Q: What is the starting design, and how does it sit on its target, the transcription elongation factor GreA?

Target: MASNEKFYVTQEGYNDLERELENLIHVVRQEVIVELQEARAQGDLSENADYDAARDHQAQVEARIRELEALLKKAEIIDESQVRKNAVVHIGSEVTLKDLSDGSVNTYTIVGTIEADPFENKISNESPVAKAIMDHKAGDTVHIDKVPVPYDVVIEDLK

Starting binder: QTAYEKIYEFFEEVLEKLEKGEATKEEVKEMLKIMAFMDPDDLRQYWKAYPLLSKLKKYLKKQ

Computed backbone of the complex, before any changes:
């Protein structure tokens, strides 16, 4: 199966990626230019650890910029009304899971890995939990087995 | 502060508390949940701790 070239995001997630890209281009990239200028002023560049570190930082920043530009170009924003009409778990779903190992009940939104934030109950579509429940229906009991200590959840609600 | 920065700070706090014998069952459970909710490739440095944390969850009592 060919790799999935599209990235599904919420509108909020798209806006977050745009914000990160703008910060990298207008703030962080400029900071790295200054770092390079300051390191270069120290003289012999061939053995200058500060210059090497600044070049590595520049490479990381430029790589992240390219990655974000590619993601935004491929991004497909998930329509909430369409999500509510679907009968199965998919990216963009809001799922209520009962963890049978401890009885806790929590509600999560399945998002792309870049949007994932467990403190806001946004779980990655590449996570063990999301992969296990994908395409399941409300009422299903699903075994989470891509973790070292498997456990079961019940999908109590799906929006 | 990014989600990963918050995750790494929380994980380091829990691990430090474990060394001191001060970690709670709820902190261990939350660390385990976060590891199950994120892409494993993004948490590579912490993934080896998962079996031990799961074992400790069974031993720790109070919240």
């Amino acid at each position: 199966m060919a790799s999935n070239e599209k990235f599904y995001v919420t509108q909020e997630g798209y806006n977050d990626l745009e914000r990160e890209l703008e910060n990298l281009i207008h703030v962080v990239r400029q900071e790295v230019i200054v770092e390079l200028q300051e390191a270069r002023a120290q003289g012999d560049l061939s053995e200058n650890a500060d210059y090497d570190a600044a070049r590595d930082h520049q490479a990381q920043v430029e790589a992240r910029i390219r990655e974000l530009e590619a993601l935004l170009k491929k991004a497909e924003i998930i329509d909430e009304s369409q999500v509510r009409k679907n009968a199965v778990v998919h990216i963009g779903s809001e799922v209520t899971l009962k963890d049978l190992s401890d009885g806790s009940v929590n509600t999560y939104t399945i998002v792309g890995t870049i949007e994932a934030d467990p403190f806001e109950n946004k779980i990655s579509n590449e996570s063990p939990v999301a992969k296990a429940i994908m395409d399941h229906k409300a009422g299903d009991t699903v075994h989470i087995d891509k973790v070292p200590v498997p456990y079961d959840v019940v999908i109590e609600d799906l929006k | 502060q990014t989600a990963y920065e918050k995750i790494y700070e929380f994980f380091e706090e829990v691990l430090e508390k474990l060394e001191k014998g001060e970690a709670t069952k709820e902190e261990v459970k939350e660390m385990l949940k976060i590891m199950a909710f994120m892409d494993p490739d993004d948490l590579r440095q912490y993934w080896k701790a998962y079996p031990l944390l799961s074992k400790l969850k069974k031993y720790l009592k109070k919240q």

A: The structures and effects on binding described here are all computed predictions, not measurements. The design is a 63-residue minibinder with three helices. Its Ala3, Lys6, Ile7, Ile34 and Met38 gather around the target's Ala116 to Phe119 loop. Its Phe37 lies against the target's Tyr108, Pro118, Ile123 and Val129, while the backbones of Ala36 and Phe37 hydrogen-bond to those of target Val129 and Ser124, respectively. The binder's third helix meets target Pro128 and Pro148.

Q: Round one applies p.Lys29Asn+p.Asp39Ser+p.Pro51Tyr to the binder. Lys29 grazes target Asp102, Asp39 rests against target Glu126, and Pro51 has no stable contact. What happens?

A: The variant ranks worse, so the start remains the working design. Ser39 only brushes the target's Thr113, Ser124, Glu126 and Ser127, and Asn29 and Tyr51 find no lasting partner. No single change can be blamed.

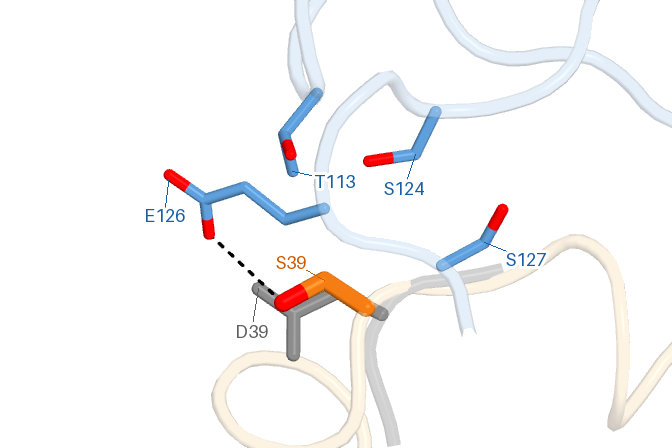
The p.Asp39Ser change near Thr113, Ser124, Glu126 and Ser127, with the old side chain gray, the new one orange and target residues blue. These views use one predicted model apiece and draw its polar contacts as dashes; only those that persist from model to model count as bonds in the text.

Q: Round two is p.Phe10Asp+p.Phe37Tyr+p.Asp39Met. Phe10 holds no target residue, Phe37 occupies the patch around target Ile123, and Asp39 adjoins target Glu126.

A: This is predicted to be severely damaging, with no reliable placement of the binder. A hydroxyl may suit that nonpolar patch poorly, or Asp10 may disturb the binder's fold.

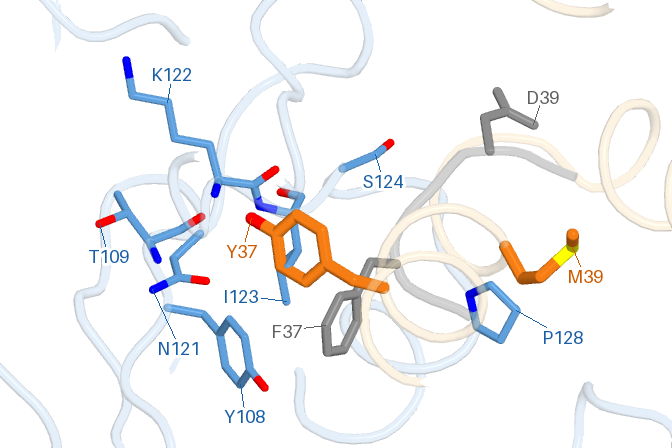
The p.Phe37Tyr+p.Asp39Met changes laid onto the earlier pose, near target Tyr108, Ile123, Ser124 and Pro128.

Q: What about p.Met38Asn in round three? Met38, in a binder loop, touches target Ala116 and Pro118.

A: Predicted affinity falls sharply, and the binding pose becomes uncertain. Shorter, polar asparagine probably cannot replace methionine's cover of those nonpolar residues.

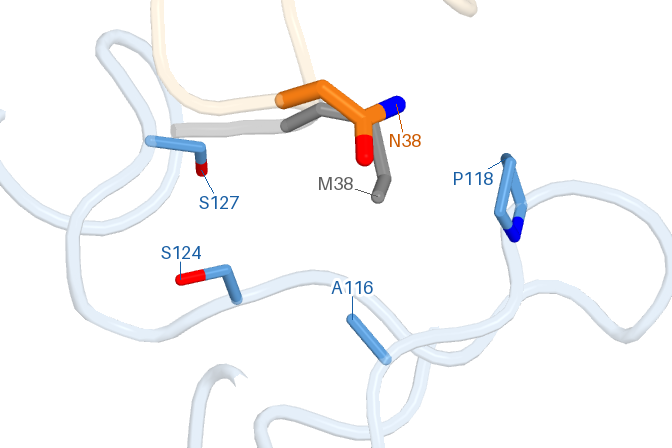
The p.Met38Asn change beside target Ala116, Pro118, Ser124 and Ser127.

Q: Round four brings p.Ala36Leu+p.Tyr50Ile+p.Pro51Arg. Ala36 makes the backbone bond to target Val129, Tyr50 leans on target Pro148, and Pro51 lacks a regular partner.

A: It ranks far worse, and no convincing complex emerges. Leucine may be too large where the backbones come so close, though the other changes could contribute.

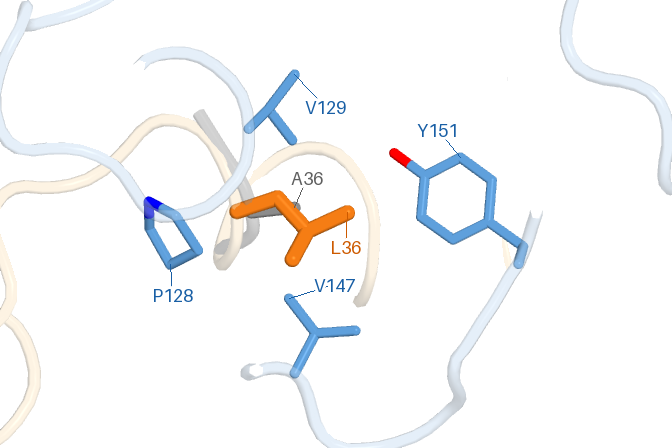
The p.Ala36Leu change near target Pro128, Val129, Val147 and Tyr151.

Q: And round five, p.Ile7Leu+p.Ser54Ile? Ile7 meets target Pro118 and Phe119, while Ser54 has no consistent contact.

A: The variant is predicted to bind much more weakly, without a dependable pose. Leucine's different branching may spoil the fit, or isoleucine may crowd position 54.

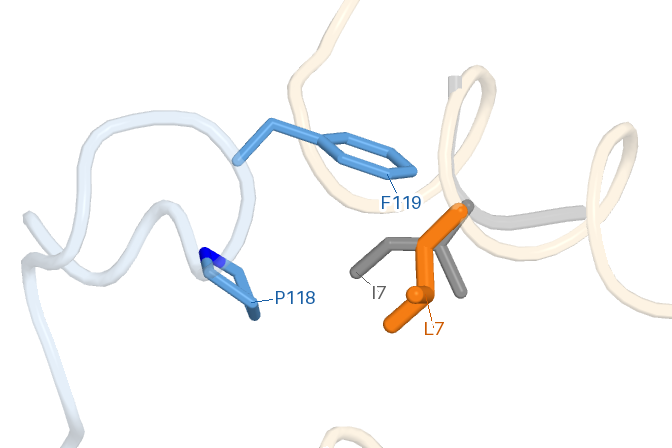
The p.Ile7Leu change beside target Pro118 and Phe119.

Q: Round six is p.Lys6Arg. Lys6 forms a salt bridge with target Asp117 and lies against target Phe119.

A: The change is predicted to be advantageous and enters the working design. Arg6 keeps the Phe119 contact but not the salt bridge. Its flat guanidinium group may suit the aromatic ring, although the contacts alone do not explain the gain.

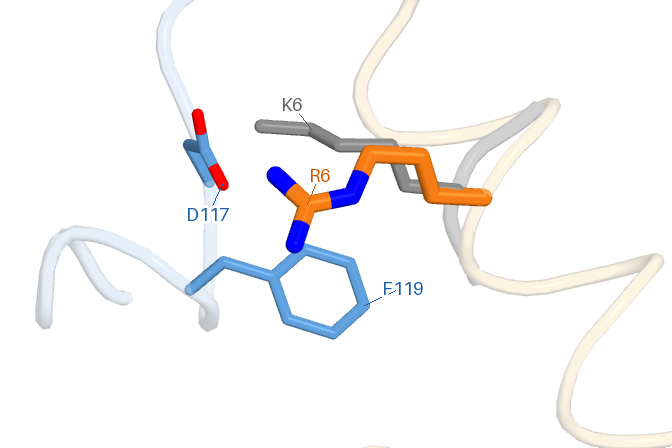
The p.Lys6Arg change beside target Asp117 and Phe119.

Q: In round seven, p.Lys33Arg+p.Asp39Thr alters residues touching target Tyr108 and Glu126, respectively. How does it fare?

A: Predicted affinity drops steeply, and the binder has no trustworthy placement. Threonine's branch may fit the loop badly, but the effect of Arg33 cannot be separated out.

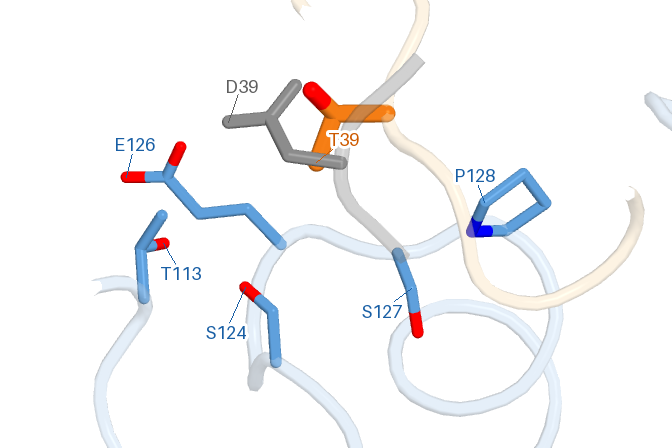
The p.Asp39Thr change near target Thr113, Ser124, Glu126, Ser127 and Pro128.

Q: Round eight tries p.Asp39Ala+p.Lys61Ala. Asp39 still adjoins target Glu126, and Lys61 has no settled contact.

A: This ranks better and becomes the working design. Ala39 skims the target around Glu126, and Ala61 stays unengaged. Binder Leu32 and Lys57 now meet target Pro148, while Tyr50 and Pro51 leave it. Removing an acid beside an acid may help, but the serine and threonine variants also did that and ranked worse. Their companion changes or the particular side chain must also matter.

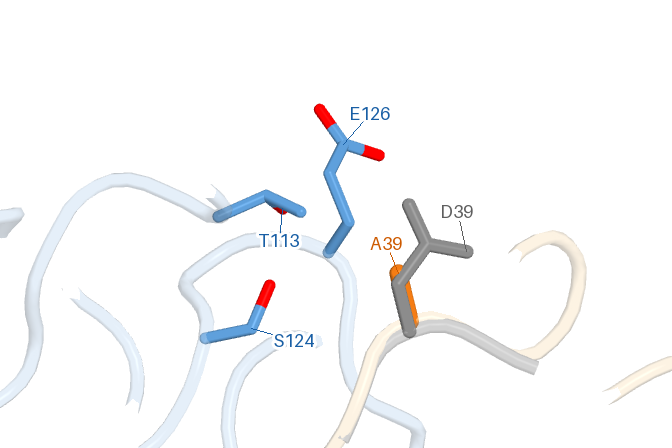
The p.Asp39Ala change near target Thr113, Ser124 and Glu126.

Q: Round nine is p.Phe37His. Here Phe37 touches target Tyr108, Ile123 and Val129, with its backbone bonded to Ser124.

A: The variant is predicted to bind worse. His37 retains those contacts and adds target Pro118, but binder Met38 loses target Ala116, and Pro40 and Trp47 lose target Pro128. A smaller, more polar ring probably suits this hydrophobic patch less well.

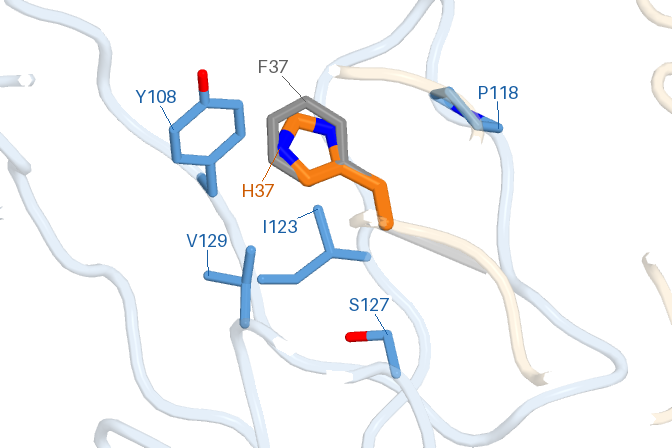
The p.Phe37His change among target Tyr108, Pro118, Ile123, Ser127 and Val129.

Q: Round ten combines p.Arg6Lys+p.Lys29Phe+p.Lys57Arg. Arg6 touches target Phe119, Lys29 now has a salt bridge to target Asp102, and Lys57 rests on target Pro148.

A: Predicted affinity falls. Lys6 regains its bridge to Asp117 and Arg57 hydrogen-bonds to target Ser101, but Phe29 merely grazes Asp102, and binder Leu32 leaves Pro148. Undoing round six and losing the Asp102 bridge are both plausible costs.

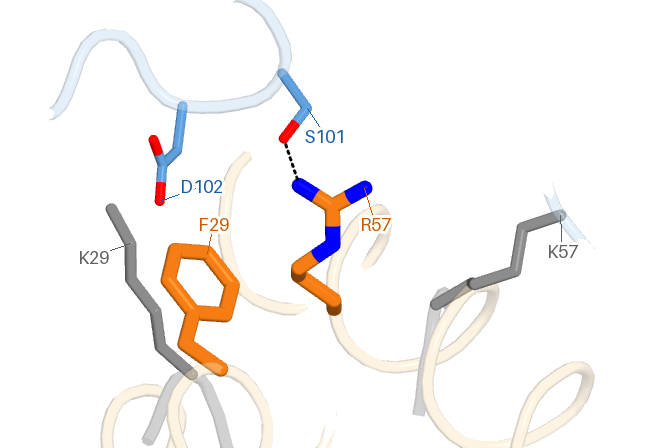
The p.Lys57Arg+p.Lys29Phe changes near target Ser101 and Asp102, with the old binder laid onto the new pose.

Q: What does p.Glu30Met do in round eleven? Glu30 has no persistent contact with the target.

A: It ranks worse. Met30 reaches target Phe119, and some nonpolar contacts form elsewhere, while binder Trp47 loses target Pro128 and Lys57 loses target Pro148. These exchanges offer no clear explanation.

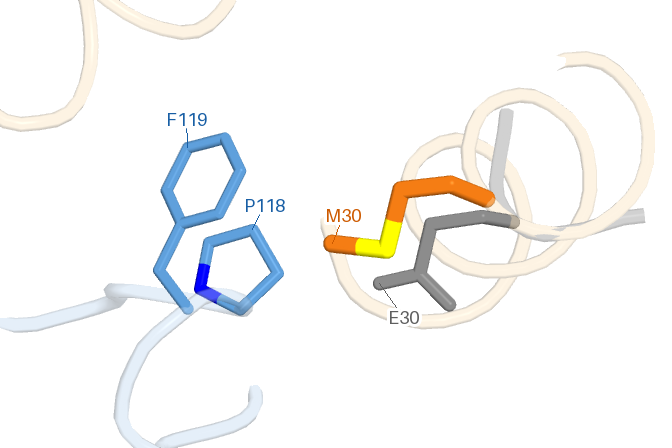
The p.Glu30Met change beside target Pro118 and Phe119.

Q: Round twelve is p.Leu53Phe, where Leu53 sits against target Pro148.

A: It is predicted to be tolerated, ranking about the same, and is not carried forward. Phe53 keeps no hold on the target. Gains elsewhere, such as binder Leu60 meeting target Val149, may offset losses at binder Met38 and Pro40.

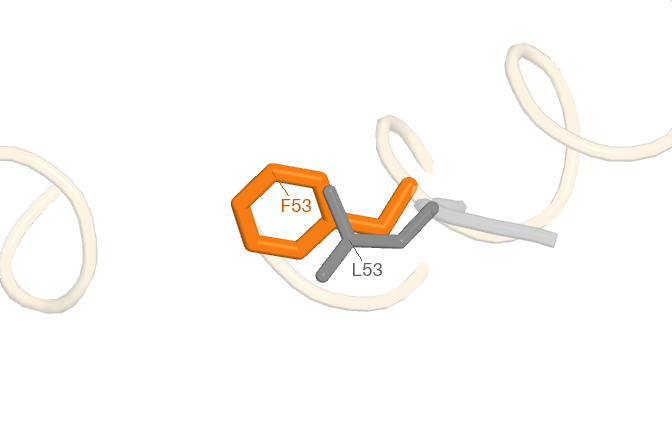
The p.Leu53Phe change, with the old binder laid onto the new pose and no target residue close enough to draw.

Q: Round thirteen makes p.Thr2Ser+p.Tyr4Arg+p.Met35Ile. Thr2 has no regular partner, Tyr4 brushes target Thr113, and Met35 lightly touches target Pro128 and Pro148.

A: The variant is predicted to bind more tightly and becomes the working design. Arg4 hydrogen-bonds to the Thr113 backbone, Ile35 settles against Pro148, and Ser2 stays free. Binder Leu32 gains target Val149, while Trp47 loses its contacts. Turning glancing contacts into firmer ones probably helps, though the credit belongs to the set.

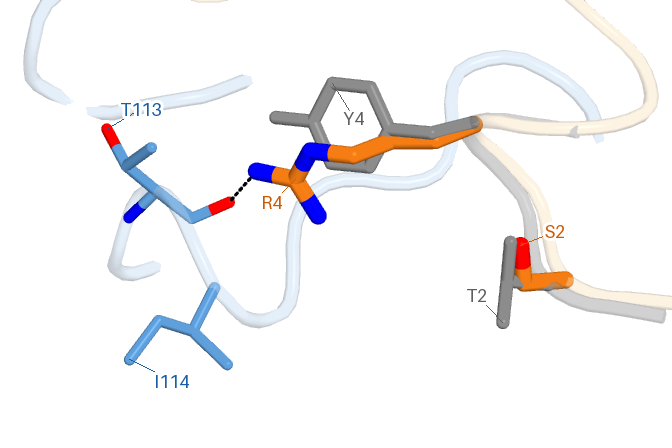
The p.Tyr4Arg+p.Thr2Ser changes near target Thr113 and Ile114.

Q: Round fourteen is p.Asp41Ser, at a third-helix position without a stable target contact.

A: Predicted affinity is essentially unchanged, and the working design keeps Asp41. Ser41 just reaches target Glu126. Binder Arg6 and Lys29 gain salt bridges while Arg4 loses its hydrogen bond, among other shifts that may cancel out.

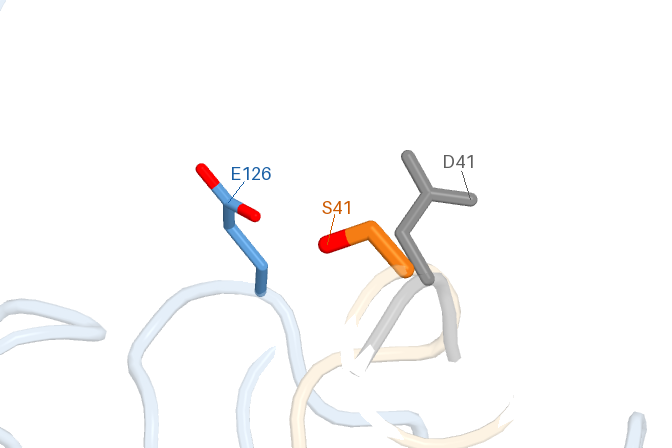
The p.Asp41Ser change beside target Glu126.

Q: How about p.Tyr8Phe+p.Glu13Arg+p.Phe37His in round fifteen? Tyr8 and Glu13 do not engage the target, and Phe37 fills its usual patch, including target Pro118.

A: This ranks worse. Phe8 and Arg13 remain unengaged, and His37 loses Pro118. Binder Arg4 gives up its hydrogen bond and approaches the like-charged target Arg64. Histidine is a likely contributor, given its effect alone in round nine.

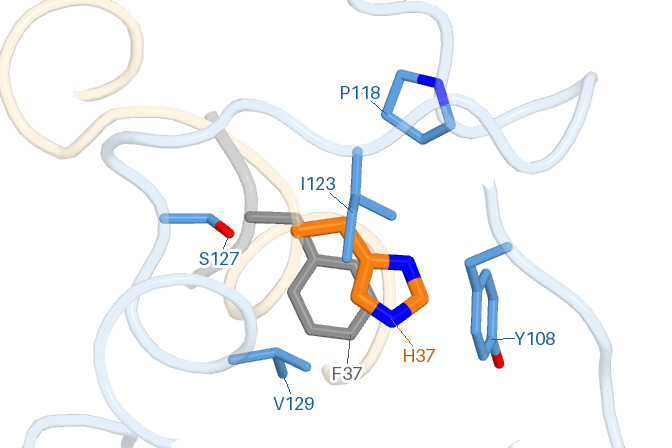
The p.Phe37His change near target Tyr108, Pro118, Ile123 and Val129, with the old binder laid onto the new pose.

Q: Round sixteen is p.Arg6Pro+p.Ala39Tyr+p.Ser54Leu. Arg6 touches target Phe119, Ala39 skims the target near Glu126, and Ser54 now rests on target Pro148 and hydrogen-bonds to its backbone.

A: The set is predicted to be highly damaging, leaving the pose unresolved. Each change is suspect: proline disrupts helices, tyrosine adds bulk to the loop, and leucine lacks serine's hydroxyl.

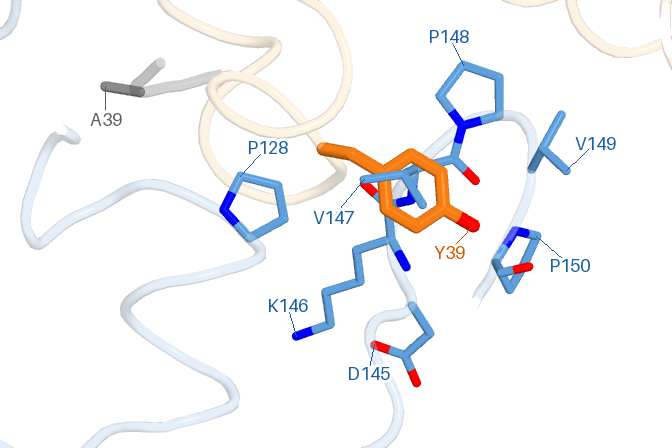
The p.Ala39Tyr change laid onto the earlier pose, near target Pro128, Val147, Pro148 and Val149.

Q: Round seventeen makes p.Ile7Ala, with Ile7 still against target Pro118 and Phe119.

A: The variant is predicted to bind more weakly. Ala7 keeps Phe119 but loses Pro118, probably because a methyl group cannot span both. Binder Arg4 also loses its bond to target Thr113, and Ser54 no longer rests on target Pro148.

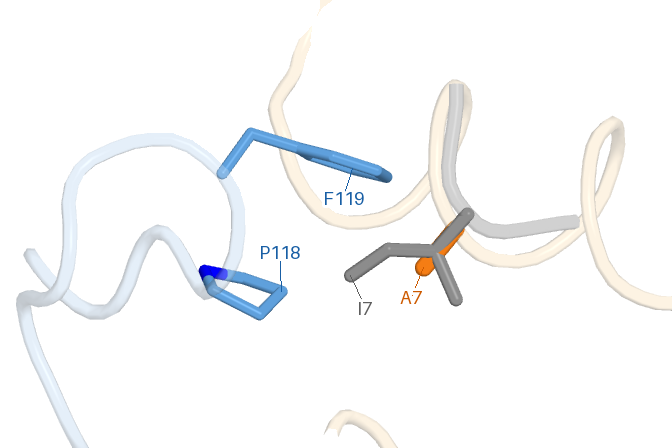
The p.Ile7Ala change beside target Pro118 and Phe119.

Q: Round eighteen is p.Ala36Lys+p.Phe37Val+p.Lys57Met. Ala36 and Phe37 make the backbone bonds to target Val129 and Ser124, and Lys57 now touches target Val149.

A: It ranks far worse, with no credible binding arrangement. Lysine may crowd position 36, and valine may leave the aromatic ring's space underfilled, but neither is tested alone.

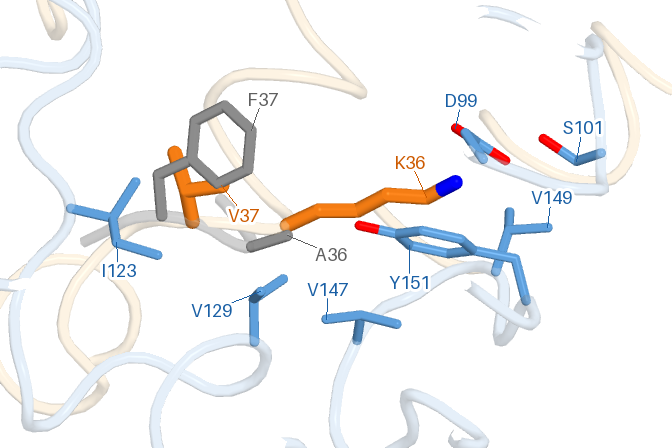
The p.Phe37Val+p.Ala36Lys changes laid onto the earlier pose, near target Ile123, Val129, Val147 and Tyr151.

Q: And round nineteen, p.Arg4Asp+p.Arg6Met+p.Ala36Gln? Arg4 bonds to the backbone of target Thr113, Arg6 touches target Phe119, and Ala36 pairs with target Val129.

A: Predicted affinity falls a long way, and the complex cannot be placed reliably. Position 36 again grows, and swapping arginines for an acid and a neutral residue may be costly near target Asp117.

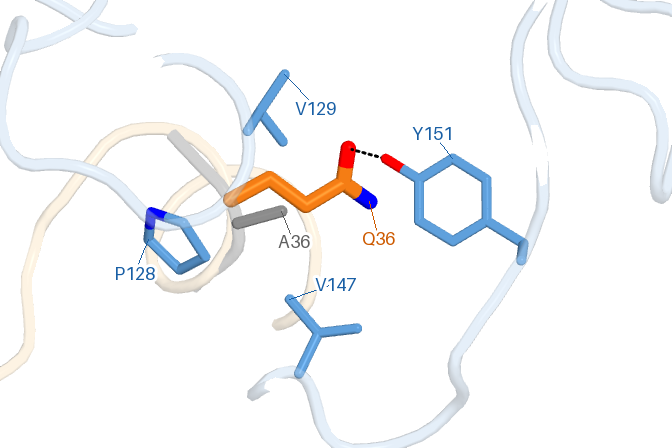
The p.Ala36Gln change near target Pro128, Val129, Val147 and Tyr151.

Q: Which design is best overall?

A: The one from round thirteen, carrying p.Thr2Ser+p.Tyr4Arg+p.Lys6Arg+p.Met35Ile+p.Asp39Ala+p.Lys61Ala. It ranks far better than the start, and its interface is predicted with confidence.

Final binder: QSARERIYEFFEEVLEKLEKGEATKEEVKEMLKIIAFMAPDDLRQYWKAYPLLSKLKKYLAKQ

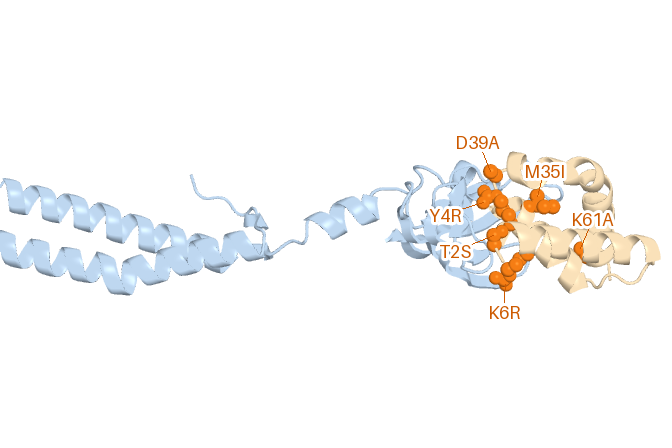
The whole final complex, with the target pale blue, the binder pale orange and side chains that differ from the start as orange spheres.

Q: What does this target want from a binder?

A: The predictions favor a hydrophobic center held by backbone hydrogen bonds. Binder Phe37 suits the patch formed by target Tyr108, Pro118, Ile123 and Val129. Binder Ile7, Ile34 and Met38 supply sizable nonpolar side chains around target Pro118 and Phe119, with arginine preferred over lysine at position 6. Alanine appears to suit positions 36 and 39, although that evidence comes only from combined changes.

At the edges, the best design has Arg4 bonding to the backbone of target Thr113. Its Leu32, Ile35, Tyr50 and Lys57 cover target Pro148 and Val149, and Ser54 bonds to the Pro148 backbone.

The predictions argue against shrinking Ile7, making position 37 or 38 more polar and, less certainly, adding bulk at 36, 39 or 54. They also caution against valuing a contact by itself, since a new hydrophobic contact or salt bridge can appear in a design that ranks no better.